# Nanobody design against an archaeal HNH endonuclease

Target, an HNH endonuclease from Archaea (possibly a single domain of it): MSISLKQLEKAIKKSYCRESCHYKFLWDDKSLPDSAGHCRVVSLIVNDYFGGDILYSNVKGNPKWDHYWNRLDNGKEVDFTMDQFPKNVKFVKFKIISRKDVLSSKRTQKGYRILKKRLFKIL

Starting nanobody (VHH), numbered sequentially along the chain: QVQLQESGGGLVQAGGSLRLSCAASGSSISGEETTWYRQAPGKQREWVATMILGYRIFYASSVEGRFTLSRDNAKNTVYLQMNSLKPEDTAVYYCNLEVDGTDYWGQGTQVTVSS

Computed backbone of the complex, before any changes:
């Protein structure tokens, strides 16, 4: 399958829903964009299409806010869900996390299935 | 069968306090997403506060510093302590529990804050 990063990002943005969000309160918080609560699922989808590493960190000063994004084999970092954070956000040092570990959560498995299904309708 | 019952609402003067309770049956609140929402007449439901994993707590910016979530595992109950209440906090407050992607709602409890 041949799709660009930009095409994938546009399709993902159209696919977000409350049911694919990791915690429903993130969707219901009017101050947050639709991407909030989707970083785990989006990182898996980017990994599906482009491979590479999944990166994990949390917000410095608010360690319970987890963040997941991607680093492609050429070293390019891809983060379609960064808009959920304020511009001055700081993260602790990231770790590489396996696809298996990201998928170990039932919430992630469900959101991944839902967002993939909706994504296929758009692509 | 999951059921939620809210209590503790009432009429209070601005600056006052109320403590809301959400008692759950049919599922443990431990490890689940428990959330308070509120809805004023003619407005959309607004997120207020959430507890996840039994200890991680998040608040809407409009209530942070004034409202406090807590729980009692023995009573399977979540509490919302509301201090420094303002007229704009007037709403029906709903407790929500999400279990395996399904939302369960209580019937709501009215909070009215007079100026």
């Amino acid at each position: 399958m041949s799709i660009s990063l930009k095409q994938l990002e546009k399709a993902i943005k159209k696919s977000y829903c409350r049911e694919s969000c990791h915690y429903k309160f993130l969707w219901d918080d009017k101050s947050l964009p639709d991407s909030a609560g989707h970083c785990r699922v989006v990182s898996l989808i980017v990994n599906d299409y482009f491979g590479g590493d999944i990166l994990y960190s949390n917000v410095k000063g608010n360690p319970k806010w987890d963040h997941y994004w991607n680093r492609l084999d050429n070293g390019k970092e891809v983060d379609f869900t960064m808009d959920q954070f304020p511009k001055n956000v700081k993260f602790v040092k990231f770790k590489i996390i396996s696809r298996k570990d990201v998928l170990s959560s039932k919430r992630t498995q469900k959101g991944y299935r839902i967002l993939k299904k909706r994504l296929f309708k758009i692509l | 069968q999951v059921q939620l019952q809210e209590s503790g609402g009432g009429l209070v003067q601005a600056g006052g306090s109320l403590r809301l309770s959400c008692a759950a049956s049919g599922s443990s609140i431990s490890g689940e997403e428990t959330t308070w929402y509120r809805q004023a007449p003619g407005k959309q439901r607004e997120w207020v506060a959430t507890m996840i994993l039994g200890y991680r707590i998040f608040y809407a910016s409009s209530v942070e510093g004034r409202f406090t979530l807590s729980r009692d595992n023995a009573k399977n109950t979540v509490y919302l302590q509301m201090n420094s209440l303002k007229p704009e906090d007037t709403a029906v407050y709903y407790c929500n529990l999400e279990v395996d992607g399904t939302d369960y709602w209580g019937q709501g409890t009215q909070v009215t804050v007079s100026s």

All structures and binding effects described here were predicted by computation, and none was measured.

## 1. Y55E

The first mutant carried Y55E in CDR2, where Tyr55 had no steady contact with the target. Predicted affinity rose, and the mutant became the parent for the next round. Glu55 formed no steady contact either, so the contacts did not explain the gain.

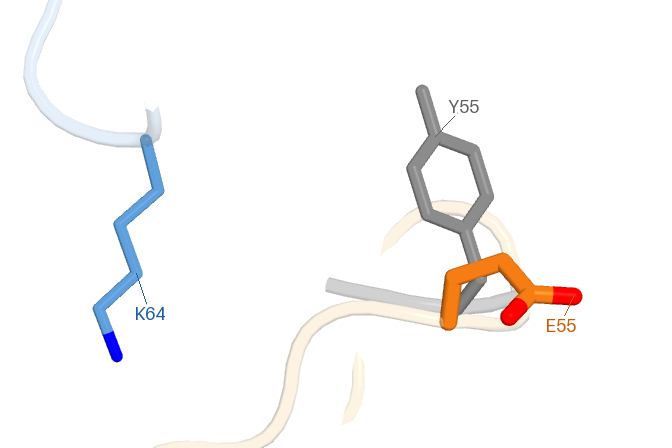
Y55E near the target's Lys64, with the old side chain in gray, the new one in orange and the target in blue. Throughout, dashed lines are the polar contacts of just the one model drawn; some don't hold up in repeat predictions, and the text doesn't count them.

## 2. R56I and F58D

These substitutions changed CDR2 residues that rested against the target, Arg56 on Lys64 and Phe58 on Phe25. The mutant was expected to be a far weaker binder and was dropped. No reliable bound structure emerged. Replacing an aromatic ring with a carboxylate beside the hydrophobic Phe25 was a plausible cause, though the substitutions were not tested separately.

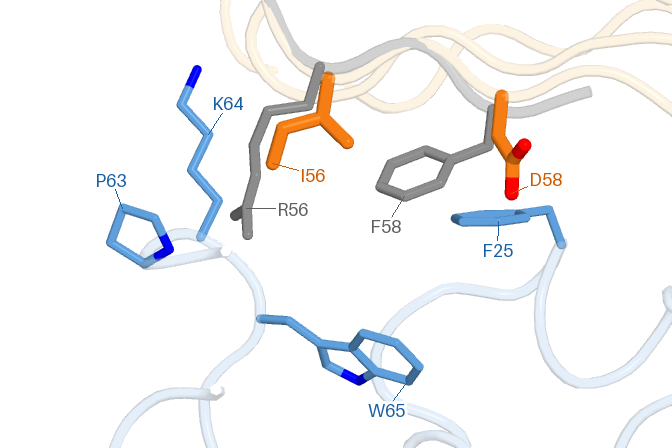
R56I and F58D with the target's Phe25, Pro63, Lys64 and Trp65.

## 3. E33D and G101Y

Glu33 in CDR1 lay against the target's Tyr23, hydrogen-bonded to the backbone of Lys24 and Phe25, and formed a salt bridge with Arg107. Gly101 in CDR3 made a backbone hydrogen bond to the target's Lys110. Together, E33D and G101Y were predicted to weaken binding, so the parent was kept.

The shorter Asp33 retained only the salt bridge, and Tyr101 leaned on Lys110 without the hydrogen bond. The binder's Glu98 also lost its salt bridge to Arg107. A new backbone hydrogen bond from Ile57 to the target's Lys64 and contact between Phe58 and the target's Trp65 apparently did not compensate. The loss could not be assigned to either substitution.

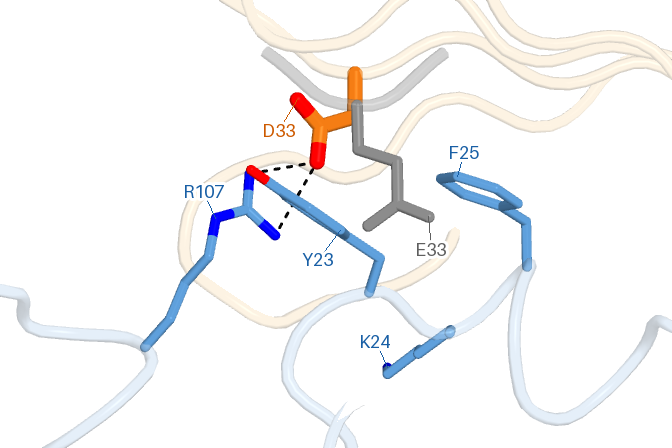
E33D with the target's Tyr23, Lys24, Phe25 and Arg107.

## 4. I57R and E98L

I57R altered a CDR2 residue with no stable target contact. E98L removed a CDR3 glutamate that lay along the target's Lys24 and formed salt bridges with Lys24 and Arg107. Predicted affinity fell sharply, and neither was retained. The mutant could not be placed on the target with confidence. Leucine may have been too nonpolar for a site between basic side chains, or the added arginine may have been repelled by this positively charged surface.

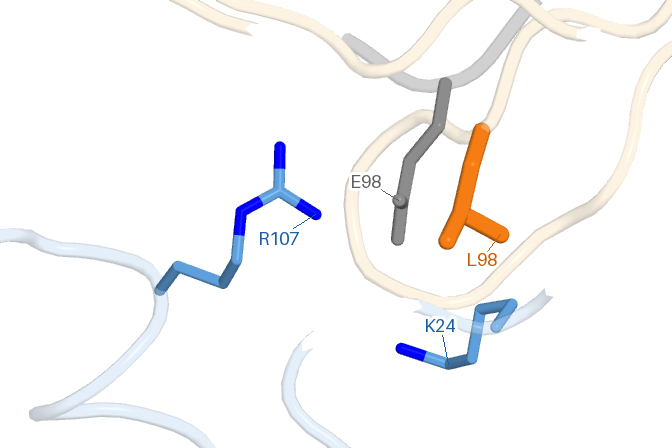
E98L with the target's Lys24 and Arg107.

## 5. E98Q

E98Q replaced the same glutamate, the salt-bridge partner of the target's Lys24 and Arg107, with a neutral amide of similar size. This substitution was predicted to stabilize the complex and was carried forward. Gln98 stayed against Lys24 but made neither salt bridge. The contacts offered no clear reason for the gain, although the result suggested that a charge was dispensable here.

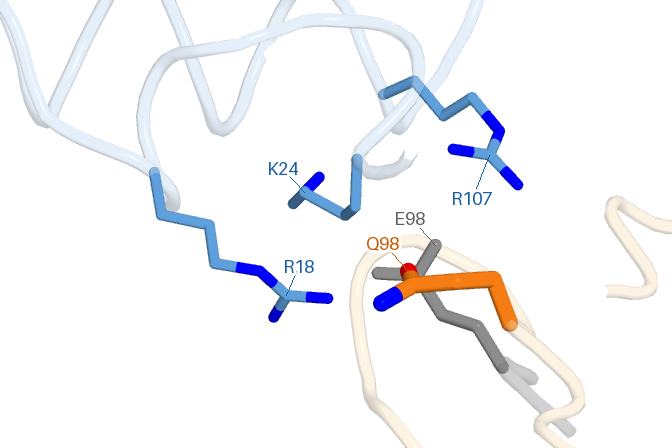
E98Q with the target's Arg18, Lys24 and Arg107.

## 6. T50S and F58E

In CDR2, Thr50 and Phe58 both touched the target's Phe25, and Phe58 also reached Trp65. Combining T50S with F58E was predicted to destabilize the complex severely, and the parent stood. The binding mode became uncertain. Serine removed a methyl group and glutamate put a charge in place of a ring, so both probably reduced the nonpolar cover around Phe25.

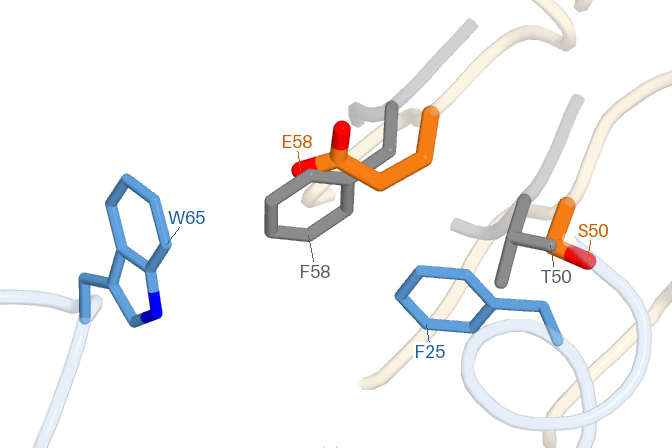
T50S and F58E with the target's Phe25 and Trp65.

## 7. T50I

T50I changed only Thr50, which sat against the target's Phe25. The mutant was expected to be a much weaker binder and was discarded. It gave no dependable model of the complex. Isoleucine is branched like threonine but is larger and lacks the hydroxyl, so the site seemed to need a particular fit that extra hydrophobicity could not replace.

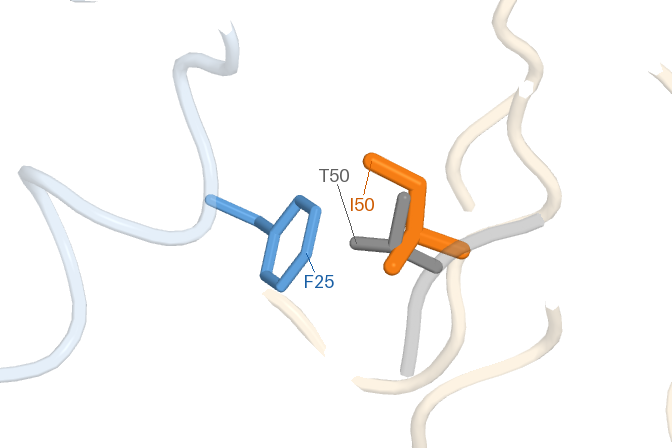
T50I beside the target's Phe25.

## 8. T35F and I52M

Thr35 in CDR1 only grazed the target's Phe25, while Ile52 in CDR2 nestled against Tyr23 and Phe25. With T35F and I52M, predicted affinity fell steeply, and the parent was unchanged. No well-defined bound position was found. A bulky ring at 35 may have crowded Phe25, and the flexible, unbranched methionine may have fitted the target's rings less well than isoleucine.

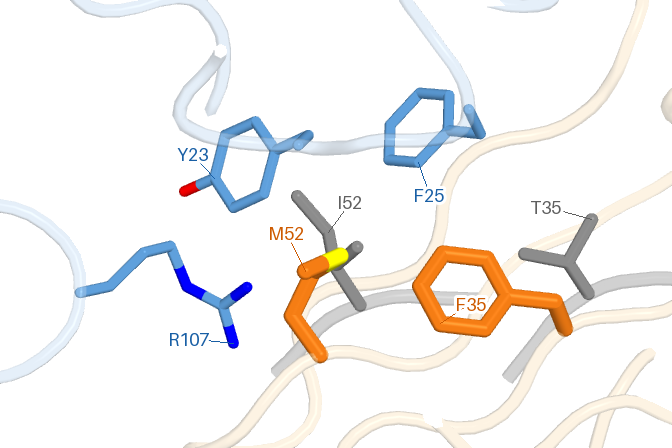
T35F and I52M with the target's Tyr23, Phe25 and Arg107.

## 9. R56V and D103E

In the parent, Arg56 of CDR2 brushed the target's loop from Pro63 to Asp66, and Asp103 of CDR3 formed a salt bridge with the target's Arg18. R56V and D103E together were predicted to strengthen binding, and this mutant became the new parent.

Val56 settled against Lys64. The longer Glu103 kept the bridge to Arg18 and also reached Lys24, while the binder's Gln98 gained a hydrogen bond to Lys24 and contact with Arg107. Removing a positive charge beside Lys64 and extending the acidic side chain could each have helped.

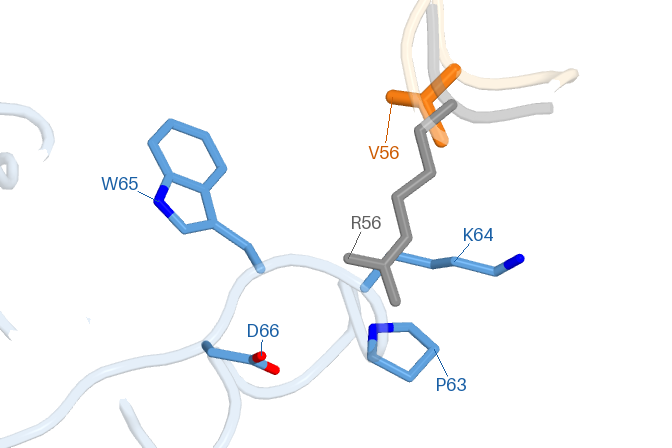
R56V with the target's Pro63, Lys64, Trp65 and Asp66.

## 10. E33D and I52V

E33D shortened the CDR1 residue that engaged the target's Tyr23, Arg107 and the backbone of Lys24 and Phe25. I52V shortened the CDR2 residue lying on Tyr23 and Phe25. The pair was predicted to weaken binding greatly and was not kept.

Asp33 held only the bridge to Arg107, whereas Val52 still touched both rings. The binder's Leu53 lost contact with Lys64, and Gln98 lost its hydrogen bond to Lys24. Trimming both side chains may have loosened the fit around Tyr23.

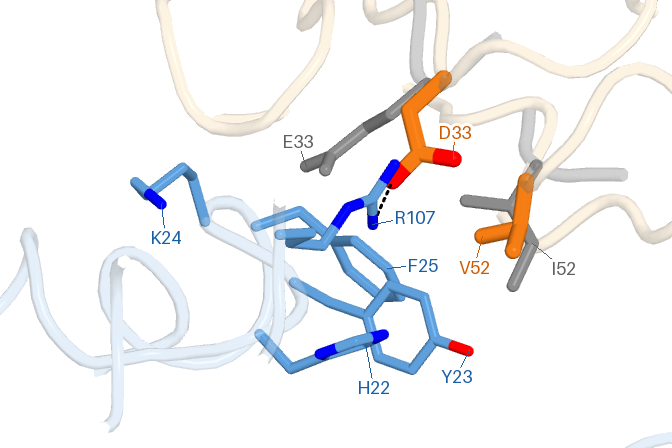
E33D and I52V with the target's His22, Tyr23, Lys24, Phe25 and Arg107.

## 11. E33D

E33D was then made alone in the same parent, where Glu33 contacted the target's Tyr23 and Arg107 and the backbone of Lys24 and Phe25. Predicted affinity was essentially unchanged, and Glu33 was retained.

Asp33 kept the Tyr23 contact and the Arg107 salt bridge. Its backbone hydrogen bonds were gone, as was the bond from the binder's Gln98 to Lys24, evidently at little cost. This pointed to I52V, alone or in combination with E33D, as the source of the preceding mutant's large loss.

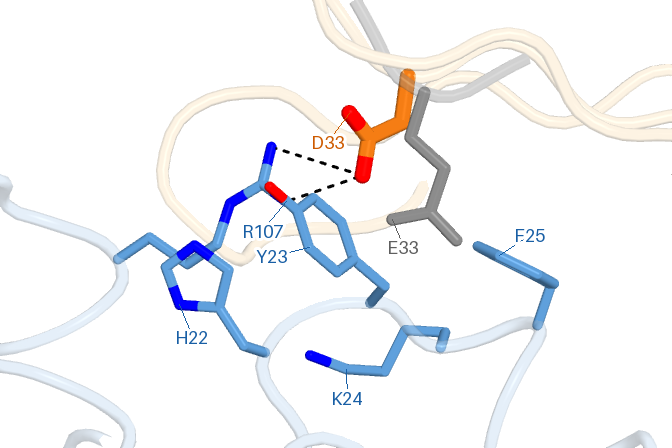
E33D with the target's His22, Tyr23, Lys24, Phe25 and Arg107.

## 12. V56L

V56L enlarged the CDR2 side chain that rested on the target's Lys64. The mutant was expected to bind about as well as the parent and did not replace it. Leu56 made the same contact, suggesting that either aliphatic residue could lie along the hydrocarbon part of the lysine.

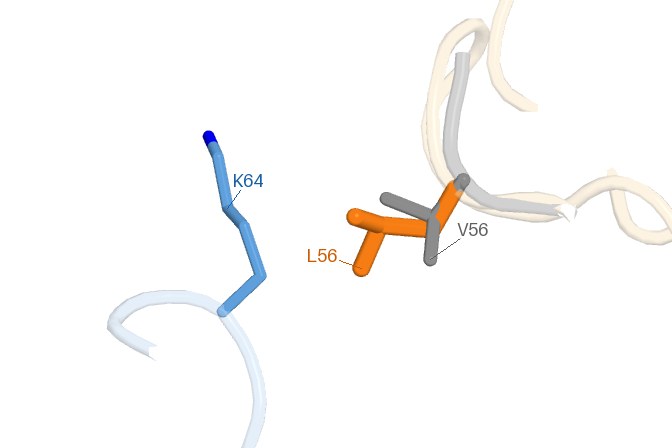
V56L beside the target's Lys64.

## 13. L53N and D100I

Leu53 in CDR2 touched the target's Lys64, and Asp100 in CDR3 touched Lys106. L53N with D100I was predicted to destabilize the complex markedly, and both were abandoned.

Asn53 made no steady contact, while Ile100 stayed on Lys106. The binder's Glu55 lost a salt bridge that it had formed with Lys64 in the parent, and Gln98 lost its hold on Lys24 through hydrogen bonding as well as its contact with Arg107. Removing a negative charge beside Lys106 may have been costly, but the polar residue at 53 could also have contributed.

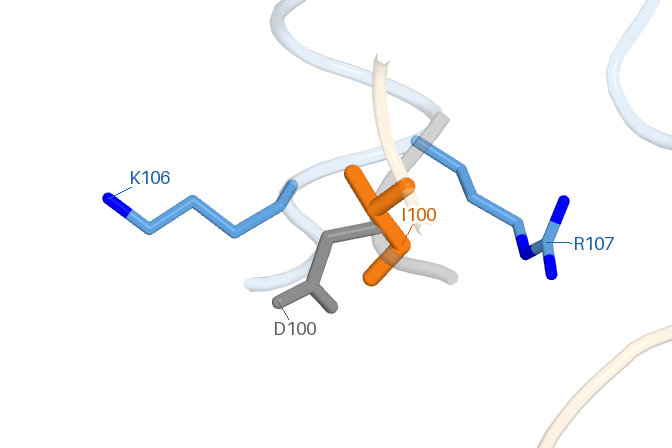
D100I with the target's Lys106 and Arg107.

## 14. E55T

E55T removed the CDR2 carboxylate that paired with the target's Lys64. It was predicted to have little effect on binding, so Glu55 stayed. Thr55 hydrogen-bonded to the same lysine, which suggested that a neutral polar group could stand in for the salt bridge.

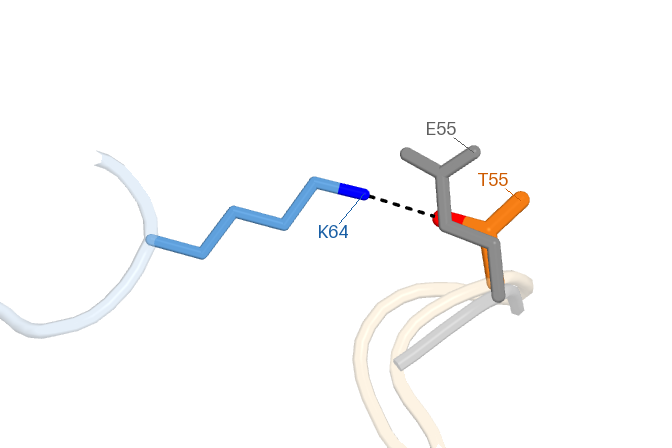
E55T beside the target's Lys64.

## 15. F58W

F58W enlarged the CDR2 ring that lay against the target's Phe25. Predicted affinity held roughly level, and the parent was kept. Trp58 contacted both Phe25 and Trp65. The binder's Glu55 also closed in on Lys64, and Gln98 gained a backbone hydrogen bond to Arg107. These additions brought no clear benefit, but the position appeared to accept a larger aromatic residue.

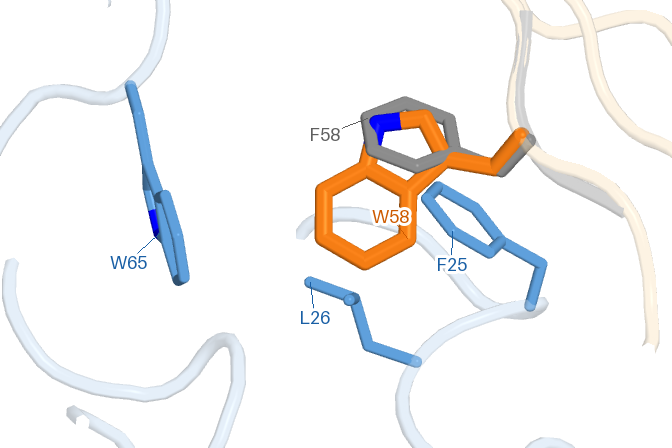
F58W with the target's Phe25, Leu26 and Trp65.

## 16. T102V

Thr102 in CDR3 had only glancing contact with the target's Lys110, and T102V exchanged its hydroxyl for a methyl group. The complex was predicted to be about as stable as before, and the substitution was not adopted. Val102 was just as peripheral, which probably explained the lack of effect.

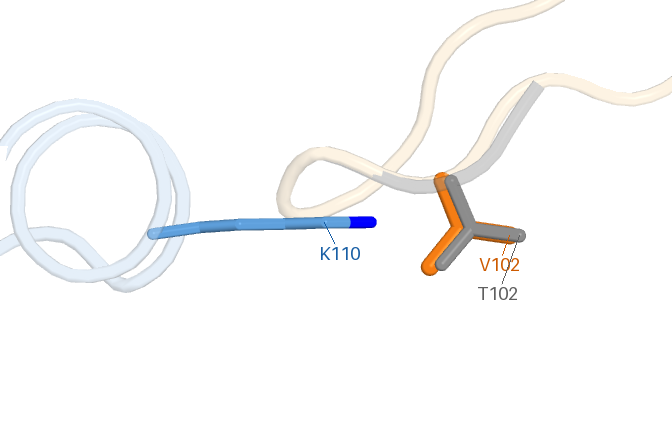
T102V near the target's Lys110.

## 17. L53V and Q98D

L53V shortened the CDR2 residue touching the target's Lys64. Q98D replaced the CDR3 glutamine that hydrogen-bonded to the target's Lys24 and lay against Lys24 and Arg107. This mutant was expected to be neither a stronger nor a weaker binder, and the parent remained.

Asp98 formed salt bridges with Lys24 and Arg107, plus a backbone hydrogen bond to Arg107. Val53 left Lys64 and only skimmed Tyr23, and the binder's Glu55 lost its bridge to Lys64. Gains and losses may have cancelled, or both substitutions may have mattered little.

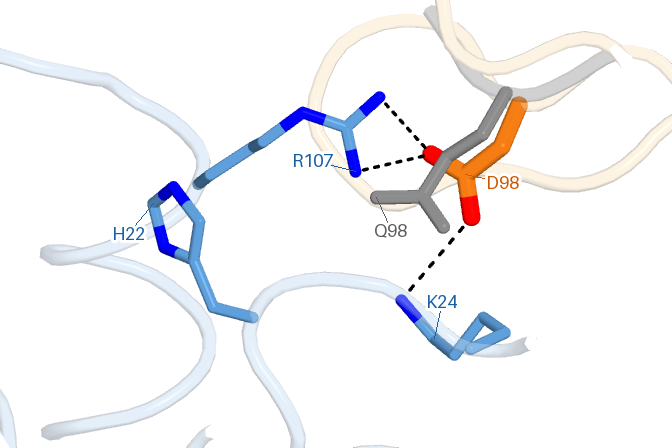
Q98D with the target's His22, Lys24 and Arg107.

## 18. T50Q

T50Q put a longer polar side chain in place of CDR2 Thr50, next to the target's Phe25. Predicted affinity fell drastically, and the mutant was set aside. Its placement on the target was unreliable. Since the nonpolar isoleucine had fared similarly, limited space around Phe25 was a likelier explanation than polarity alone.

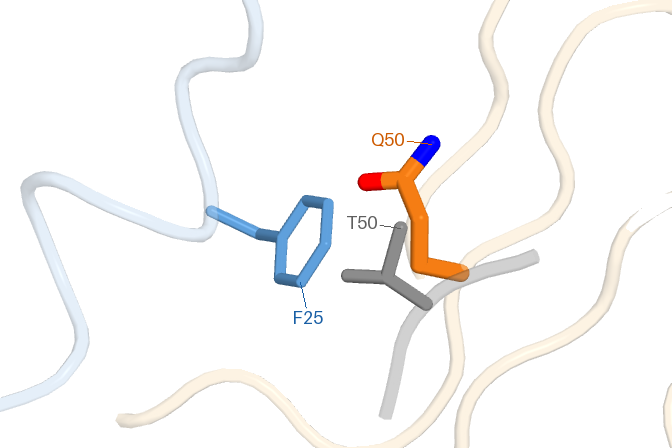
T50Q beside the target's Phe25.

## 19. T35S and G101V

Thr35 in CDR1 lightly touched the target's Phe25, and Gly101 in CDR3 made a backbone hydrogen bond to the target's Lys110. The mutant carrying T35S and G101V was expected to be a stronger binder, and it replaced the parent.

Ser35 remained marginal, while Val101 gave up the hydrogen bond and lodged against both Lys106 and Lys110. Elsewhere, the binder lost hydrogen bonds from Tyr37 to Arg18 and from Gln98 to Lys24, along with the contact between Glu103 and Lys24. A compact nonpolar group against the lysine stems may have outweighed these losses, although T35S could have shared in the gain.

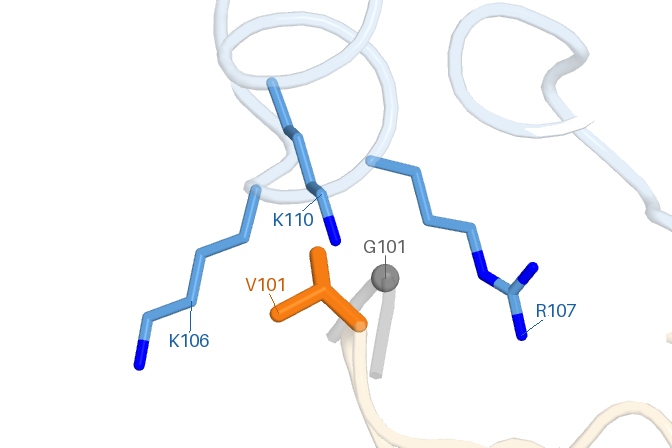
G101V with the target's Lys106, Arg107 and Lys110.

## Best design

Mutant 19 was the best overall, carrying T35S, Y55E, R56V, E98Q, G101V and D103E. It was expected to be a far stronger binder than the starting nanobody, and its interface was modelled with confidence.

Final sequence: QVQLQESGGGLVQAGGSLRLSCAASGSSISGEETSWYRQAPGKQREWVATMILGEVIFYASSVEGRFTLSRDNAKNTVYLQMNSLKPEDTAVYYCNLQVDVTEYWGQGTQVTVSS

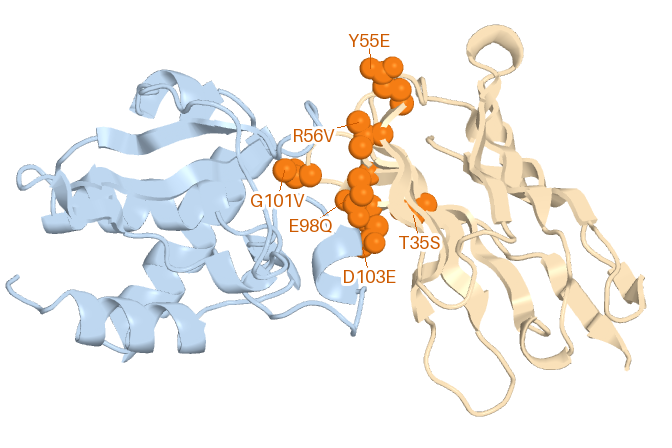
The final complex, with the target in pale blue, the binder in pale orange and the side chains that differ from the start as orange spheres.

## What the target wants from a binder

The predictions favored a close fit around the target's Tyr23 and Phe25. The binder supplied this with Thr50, Ile52 and an aromatic residue at 58, either phenylalanine or tryptophan. Framework Trp47 contacted Phe25, Asp28 and Asp29, and Tyr37 hydrogen-bonded to Asp28, but neither framework residue was varied.

The target's surrounding basic residues were best met by a mixture of acidic, polar and aliphatic side chains. Binder position 33 took glutamate or aspartate opposite Arg107, Glu103 paired with Arg18, and Asp100 paired with Lys106. At 98, neutral glutamine was preferred to glutamate beside Lys24. Near Lys64, the predictions accepted glutamate or threonine at 55 and valine or leucine at 56, alongside Leu53. The best design also placed Val101 against Lys106 and Lys110.

The clearest things to avoid were larger residues at 50. Mutants with an acid at 58, a replacement for Ile52, phenylalanine at 35, Arg57 with Leu98, or Asn53 with Ile100 were also predicted to bind far more weakly, though each of these came from a double substitution. Overall, the predictions favored preserving the fit around the aromatic pair and making changes near the surrounding lysines and arginines, where extra salt bridges did not by themselves ensure a gain.